# Designing a minibinder against ribosomal protein uL6

The binder covers a patch of β-strands and adjoining loops on the large ribosomal subunit protein uL6 from Buchnera aphidicola subsp. Acyrthosiphon pisum. This surface mixes small polar side chains with nonpolar and charged ones, and the 69-residue minibinder lays two helices across it. All structures and binding changes described here are computational predictions, not experimental observations.

Target sequence: MSRVAKCPIVIPSGVNVQLDLQDISIKGKYGHLSRTIHQSVKIEFLNNQIIFSPRLGFSNGWAQAGTSRALVNSMIIGVSEKFSKKLQLSGVGYRVSITKDNIINMSLGYSHIITYHLPKGINAENLSPTEIIIQGIDKQLVGQIAANLRSYRTPEPYKGKGIRYSNEVVRIKEAKKK

Starting binder: DEREERIERLREIMLELMRLEVEILRGFEELIERTDDEELREELEELAEEVHEAFDRVFAIIIRLIRQQ

Backbone model:
């Protein structure tokens, strides 16, 4: 971790970074993000690079510097490329659709369809009747939205029914044979 | 925008069909619960899967139509 904190971030073309004390603002092709960086971290601009180091008087400075570097790097990636999470629905009658006003509709074995309103800055797309991709510039928000959707029906151990991330391995227990 | 209206209409159709599928599969579930005959229960489960597959194809067509707008 400390070696990662010492590695400067090279600002890619098309990305504008501004720093006011500990408030960093990053603008790119897809939007802008801002964040207040932990007080223990010194942030410097040098030759189109961002450098993170600990401030004096804090006991965990290099750990915080590494965390801050990772956060800023993800903000740069988000405004230049976007983050995404893909979800898959498994189960008879399990469906997902998107309607106007950025609403996700899901059939999840309940007696009614579940609706979820996506916040501003997040978009979704049906890849198939049972697959949806969530996209946005804010990595944490994309991850949180995906987790919220998955929480409606986490995968079941016996039949594998539920909502899972595309890279998620679900252990399916086989029924006892008689 | 006429393109946006066509997409919105297709999405509304998909949602309405999803509601109908829920009602149909609930009917199968109730029949399965009320059936003591294991063979009939298996037949009902197979029919429910066939319904799911038929709707899967219709929904896939709707998604393709949306993309073609």
């Amino acid at each position: 971790m400390s070696r990662v904190a010492k590695c400067p971030i090279v600002i890619p073309s098309g990305v504008n970074v501004q720093l006011d004390l500990q408030d960093i603002s990053i603008k790119g092709k897809y939007g802008h993000l801002s964040r207040t960086i932990h007080q223990s971290v010194k942030i410097e601009f040098l030759n189109n690079q961002i450098i993170f180091s600990p401030r004096l008087g804090f006991s965990n400075g290099w750990a915080q510097a590494g965390t801050s570097r990772a956060l800023v790097n993800s903000m740069i990636i988000g405004v230049s490329e976007k983050f995404s999470k893909k979800l898959q629905l498994s189960g008879v009658g399990y469906r997902v659709s998107i309607t106007k006003d950025n609403i996700i509709n899901m059939s999840l074995g309940y007696s009614h369809i579940i609706t979820y309103h996506l916040p501003k800055g997040i978009n979704a797309e049906n890849l198939s009747p049972t697959e949806i991709i969530i996209q946005g510039i804010d990595k944490q928000l994309v991850g949180q939205i995906a987790a919220n959707l998955r929480s409606y029906r986490t995968p079941e151990p016996y039949k594998g029914k539920g909502i899972r991330y595309s890279n998620e391995v679900v252990r399916i227990k086989e029924a006892k044979k008689k | 925008d006429e393109r946006e209206e066509r997409i919105e209409r297709l999405r509304e159709i998909m949602l309405e069909l999803m509601r109908l599928e829920v009602e149909i599969l609930r009917g199968f579930e109730e029949l399965i619960e009320r059936t003591d005959d294991e063979e009939l229960r298996e037949e009902l489960e197979e029919l429910a899967e066939e319904v799911h597959e038929a709707f899967d194809r219709v929904f896939a067509i709707i998604i393709r139509l949306i993309r073609q707008q």

Every mutation is in the binder, and every residue named with a number above 69 belongs to the target. Each step is built on, and compared with, the best design so far.

## Step 1: Leu15→Gln

The Leu15→Gln change is predicted to hurt binding. Leu15, on the first helix, rests against the target's Thr99, Asn105 and Ile113, whereas the glutamine variant has no reliable modelled pose. A polar amide is probably a poor substitute for leucine's nonpolar packing here. Leucine stays.

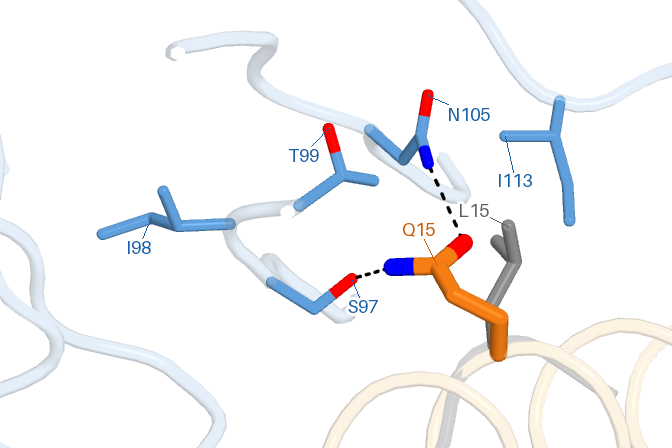
Leu15→Gln near Thr99, Asn105 and Ile113, with the old side chain in gray, the new one in orange and target residues in blue. In every panel, a dashed line is a polar contact in that particular model; a bond that most other predictions lack is treated as absent in the text.

## Step 2: Glu21→Ile

For the Glu21→Ile variant, we'd expect binding to be much weaker than that of the best design so far. Glu21, also on the first helix, forms a salt bridge with the target's Arg95. Isoleucine has no charge to offer, which plausibly explains the loss, though the variant cannot be placed with confidence. The mutation is dropped.

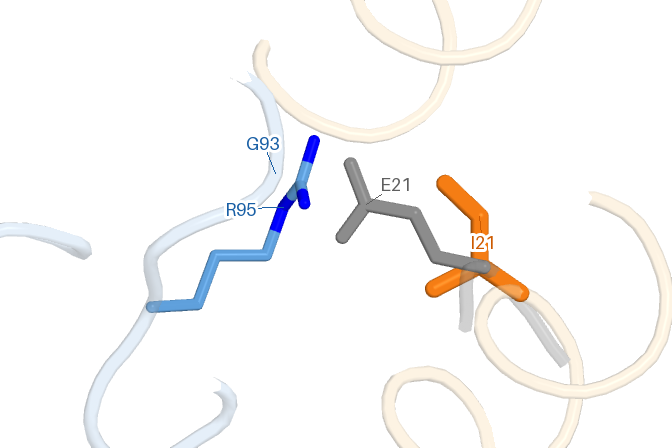
Glu21→Ile beside the target's Gly93 and Arg95.

## Step 3: Leu15→Ile and Glu21→Tyr

Introducing Leu15→Ile and Glu21→Tyr sharply lowers the binder's predicted affinity. Isoleucine keeps position 15 nonpolar but changes its shape, while tyrosine removes the charge facing Arg95. No dependable pose emerges, and the pair does not reveal whether isoleucine alone would be tolerated. Neither is kept.

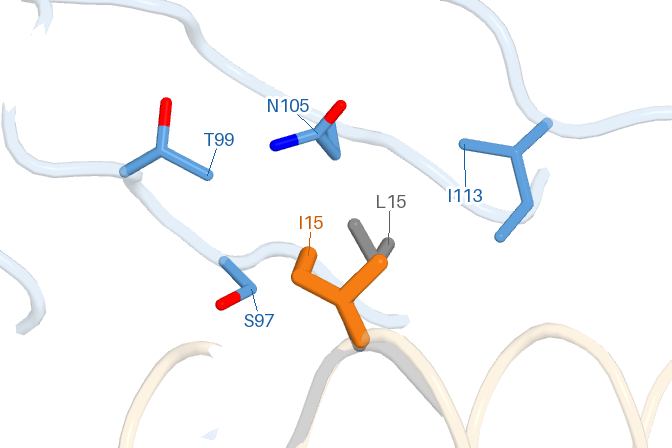
Leu15→Ile among the target's Ser97, Thr99, Asn105 and Ile113.

## Step 4: Leu15→Arg and Arg19→Thr

Compared with the best design so far, the binder carrying Leu15→Arg and Arg19→Thr shows a large loss of computed affinity. Both original residues touch Ile113 from successive helical turns. Adding a charge at one and shortening the other may spoil that packing, but the pose is too uncertain to tell. Both are discarded.

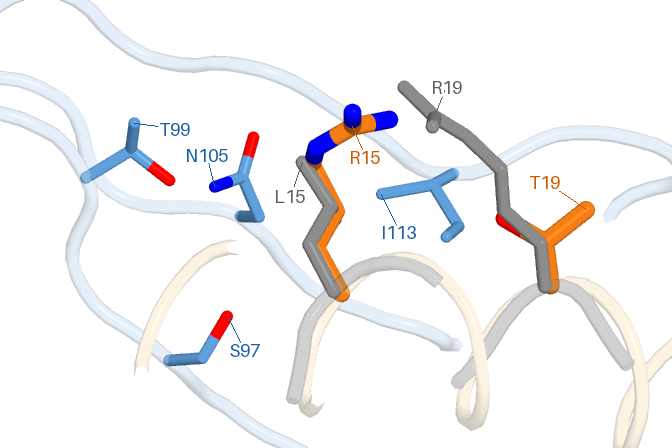
Leu15→Arg and Arg19→Thr near the target's Thr99, Asn105 and Ile113.

## Step 5: His52→Ser

The His52→Ser change is roughly neutral for predicted binding. His52, on the second helix, hydrogen-bonds to the backbone of Gly93 and to Arg95, the latter partly through its own backbone. Serine preserves these bonds and gives up only the packing against Val92, suggesting that the polar contacts matter more than the ring. The starting design remains the best so far.

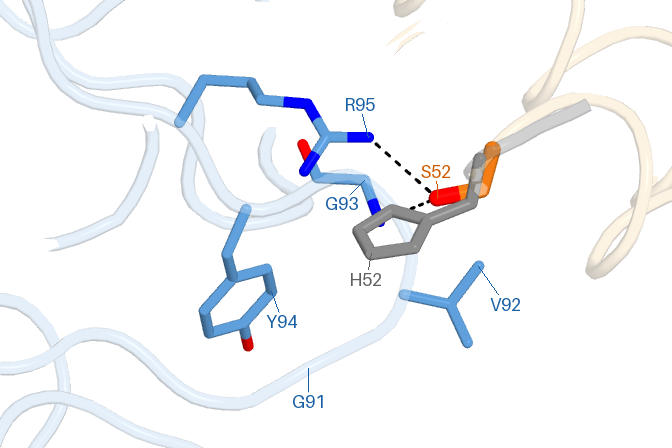
His52→Ser beside the target stretch from Gly91 to Arg95.

## Step 6: Arg11→Lys and Leu15→Asn

With Arg11→Lys and Leu15→Asn, we'd expect far weaker binding. Arg11 and Leu15 both lie against Thr99, and the variant has no trustworthy pose. Lysine retains the positive charge, while asparagine puts another amide at position 15. That echoes step 1, although the two effects cannot be separated and neither mutation is retained.

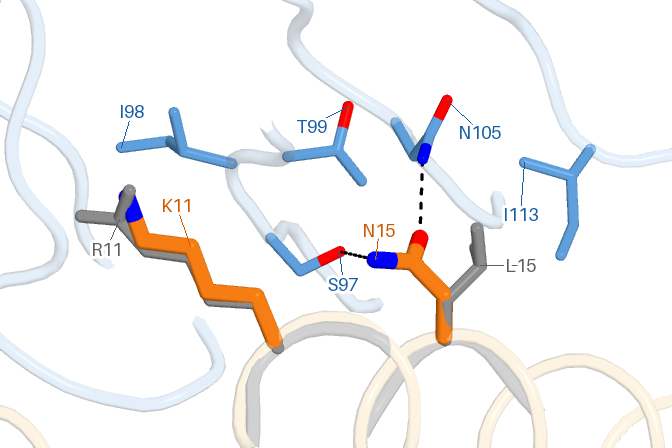
Arg11→Lys and Leu15→Asn near the target's Ile98, Thr99, Asn105 and Ile113.

## Step 7: Glu21→Arg and Phe59→Val

Introducing Glu21→Arg and Phe59→Val greatly lowers the modelled affinity. Arginine would face Arg95 with a like charge, and valine removes the second-helix ring that lies against Arg95 and Pro129. Either could be costly, and the binder's placement becomes uncertain. The pair is rejected.

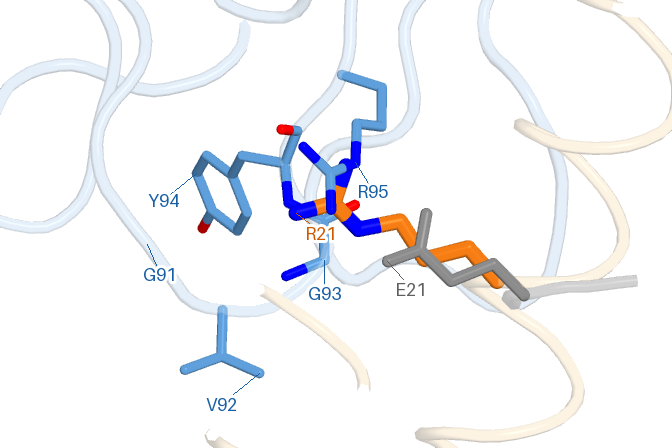
Glu21→Arg near the target's Gly91 to Arg95, with the variant laid onto the earlier design's pose.

## Step 8: Glu21→Thr and His52→Tyr

The binder carrying Glu21→Thr and His52→Tyr shows a loss of predicted affinity. Threonine cannot form the Arg95 salt bridge, and tyrosine adds bulk where histidine meets Val92, Gly93 and Arg95. With no convincing pose, the contacts cannot explain why the loss is milder than in the earlier Glu21 variants. Both mutations are dropped.

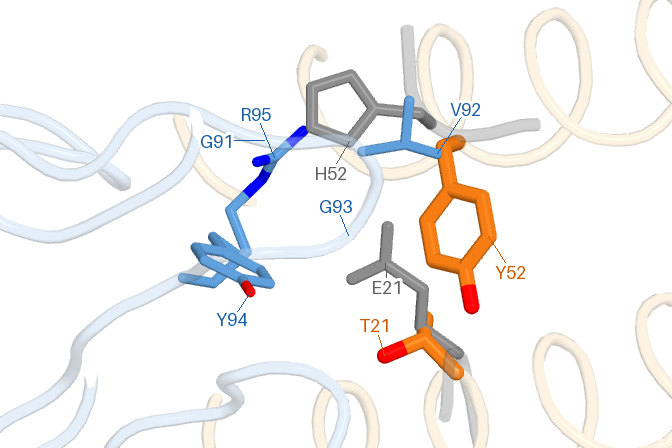
Glu21→Thr and His52→Tyr beside the target's Gly91 to Arg95.

## Step 9: Leu25→Val

Leu25→Val is predicted to leave binding about the same. The shorter side chain, on the first helix, loses leucine's contact with Val92. Elsewhere, Met14 gains Pro129, Leu15 loses Ile113, and Arg67 trades a hydrogen bond to the Leu127 backbone for a salt bridge with Glu125. These shifts may offset one another, and leucine stays.

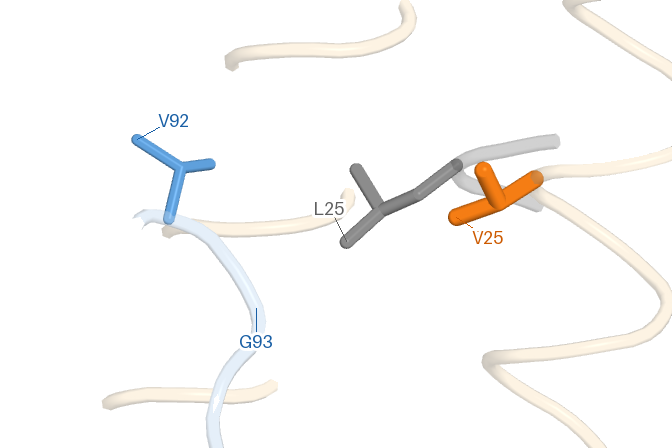
Leu25→Val next to the target's Val92 and Gly93.

## Step 10: Leu15→Ser and Phe59→His

For the variant with Leu15→Ser and Phe59→His, we'd expect binding to be much weaker. Each helix swaps a nonpolar packing residue for a smaller, polar one, facing Thr99, Asn105 and Ile113 on one side and Arg95 and Pro129 on the other. Lost packing is a likely cause, though no firm pose confirms it. Neither goes forward.

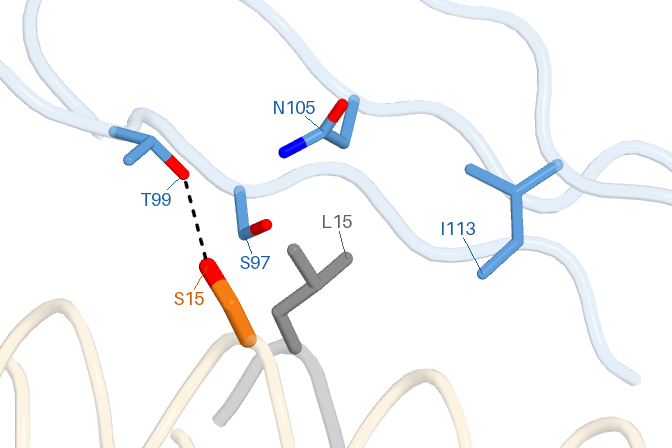
Leu15→Ser among the target's Ser97, Thr99, Asn105 and Ile113.

## Step 11: Ala60→Ser

Introducing Ala60→Ser raises the predicted affinity. Ala60, on the second helix, only grazes Pro129, whereas serine sits against it. No new hydrogen bond to the target appears, so the slightly larger side chain may simply close a gap. This becomes the best design so far.

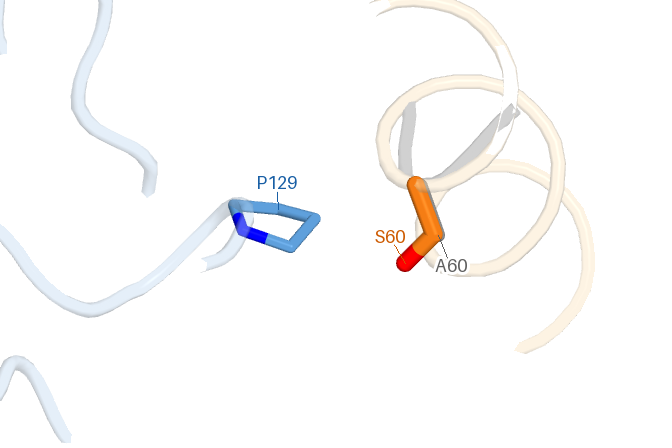
Ala60→Ser beside the target's Pro129.

## Step 12: Met14→Phe and His52→Ser

Compared with the Ser60 design, the binder carrying Met14→Phe and His52→Ser shows a gain in computed affinity. On the first helix, Phe14 keeps methionine's contact with Ser97 and also reaches Pro129. Ser52 preserves the hydrogen bonds to Gly93 and Arg95, although histidine's packing on Val92 and Arg95 disappears, as does Glu21's packing on Arg95.

Because His52→Ser alone was neutral in step 5, phenylalanine is the likelier source of the gain, though that comparison used a different background. Both mutations are carried forward.

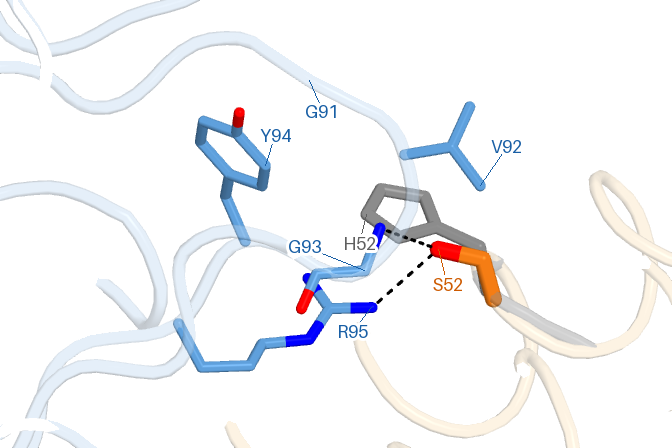
His52→Ser alongside the target's Val92, Gly93 and Arg95.

## Step 13: Asp1→Ser and Arg11→Gln

The Asp1→Ser and Arg11→Gln pair is predicted to help binding. Position 1, at the binder's tip, makes no lasting target contact with either residue. Arg11, which by now forms a salt bridge with Asp101, gives way to a glutamine that hydrogen-bonds to the Ile98 backbone and nestles against Ile98 and Thr99. The shorter amide may suit this strand better than an exposed ion pair, but neither mutation is tested alone. Both are kept.

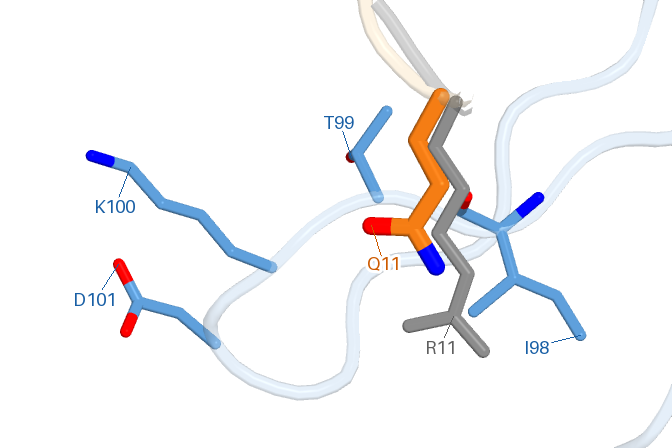
Arg11→Gln beside the target's Ile98, Thr99, Lys100 and Asp101.

## Step 14: Arg26→Gly and Phe59→Tyr

With Arg26→Gly and Phe59→Tyr, we'd expect binding on par with the best design so far. Glycine gives up the first-helix arginine's contact with Ser111, which the binder's Val22 now touches. Tyrosine lies against Arg95 and Pro129 as phenylalanine does, suggesting that either ring fits. The pair is not adopted.

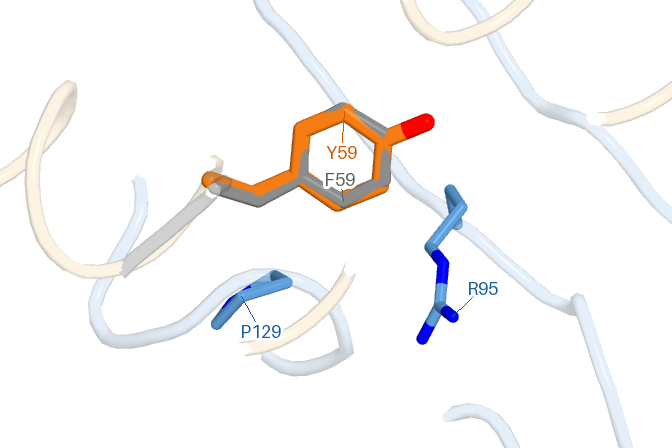
Phe59→Tyr with the target's Arg95 and Pro129.

## Step 15: Glu21→Gly

Introducing Glu21→Gly steeply lowers the predicted affinity. The Arg95 salt bridge disappears, and Gln11 loses its hydrogen bond to Ile98. Met18 gains contacts with Val96 and Ser97, apparently without compensating. Glycine may also loosen the helix, but the missing negative charge is common to every Glu21 variant. Glutamate stays.

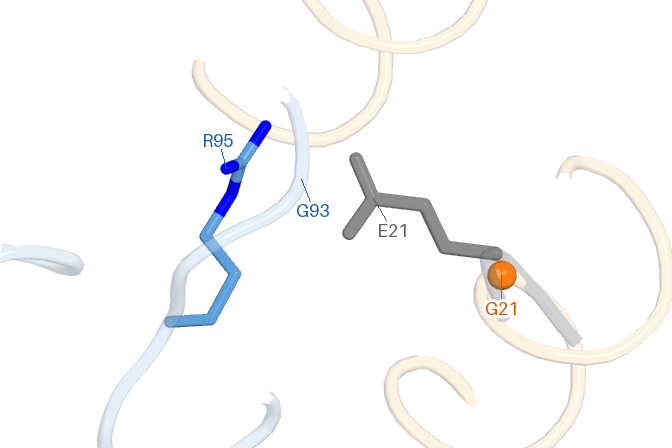
Glu21→Gly near the target's Gly93 and Arg95.

## The resulting design

The best design overall comes from step 13 and carries Asp1→Ser, Arg11→Gln, Met14→Phe, His52→Ser and Ala60→Ser. It is predicted to bind far better than the starting design, with a confidently modelled interface.

Final binder: SEREERIERLQEIFLELMRLEVEILRGFEELIERTDDEELREELEELAEEVSEAFDRVFSIIIRLIRQQ

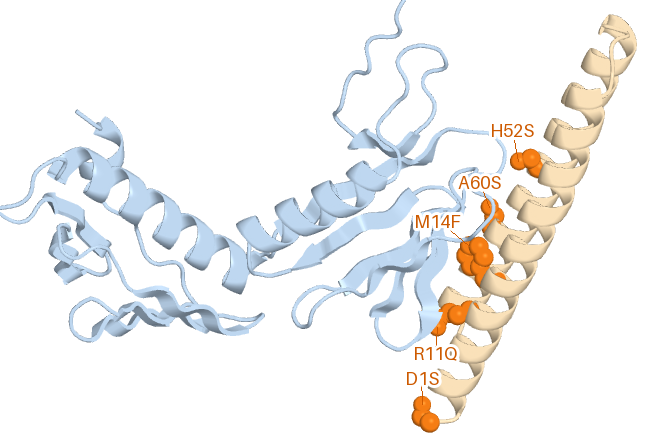
The final complex, with the target in pale blue, the binder in pale orange and side chains that differ from the start as orange spheres.

## What this target wants from a binder

The predictions favor a binder organized around the target's Arg95, with salt bridges from Glu21 and Asp56, hydrogen bonds from serine or histidine at 52, and packing from Met18 and an aromatic ring at 59. They also favor leucine at 15, against Thr99, Asn105 and Ile113. Met18 and Asp56 are never varied, so their importance rests on contacts alone.

Around this core, the predictions favor serine at 60 against Pro129 and, with less certain individual credit, phenylalanine at 14 over Ser97 and glutamine at 11 reaching the Ile98 backbone. Phe14's contact with Pro129 does not persist in the final model. Positions 25 and 26 appear more forgiving.

Avoid removing the negative charge at 21 or putting a polar residue at 15. Valine and histidine at 59 also warrant caution, although each appears only alongside another mutation.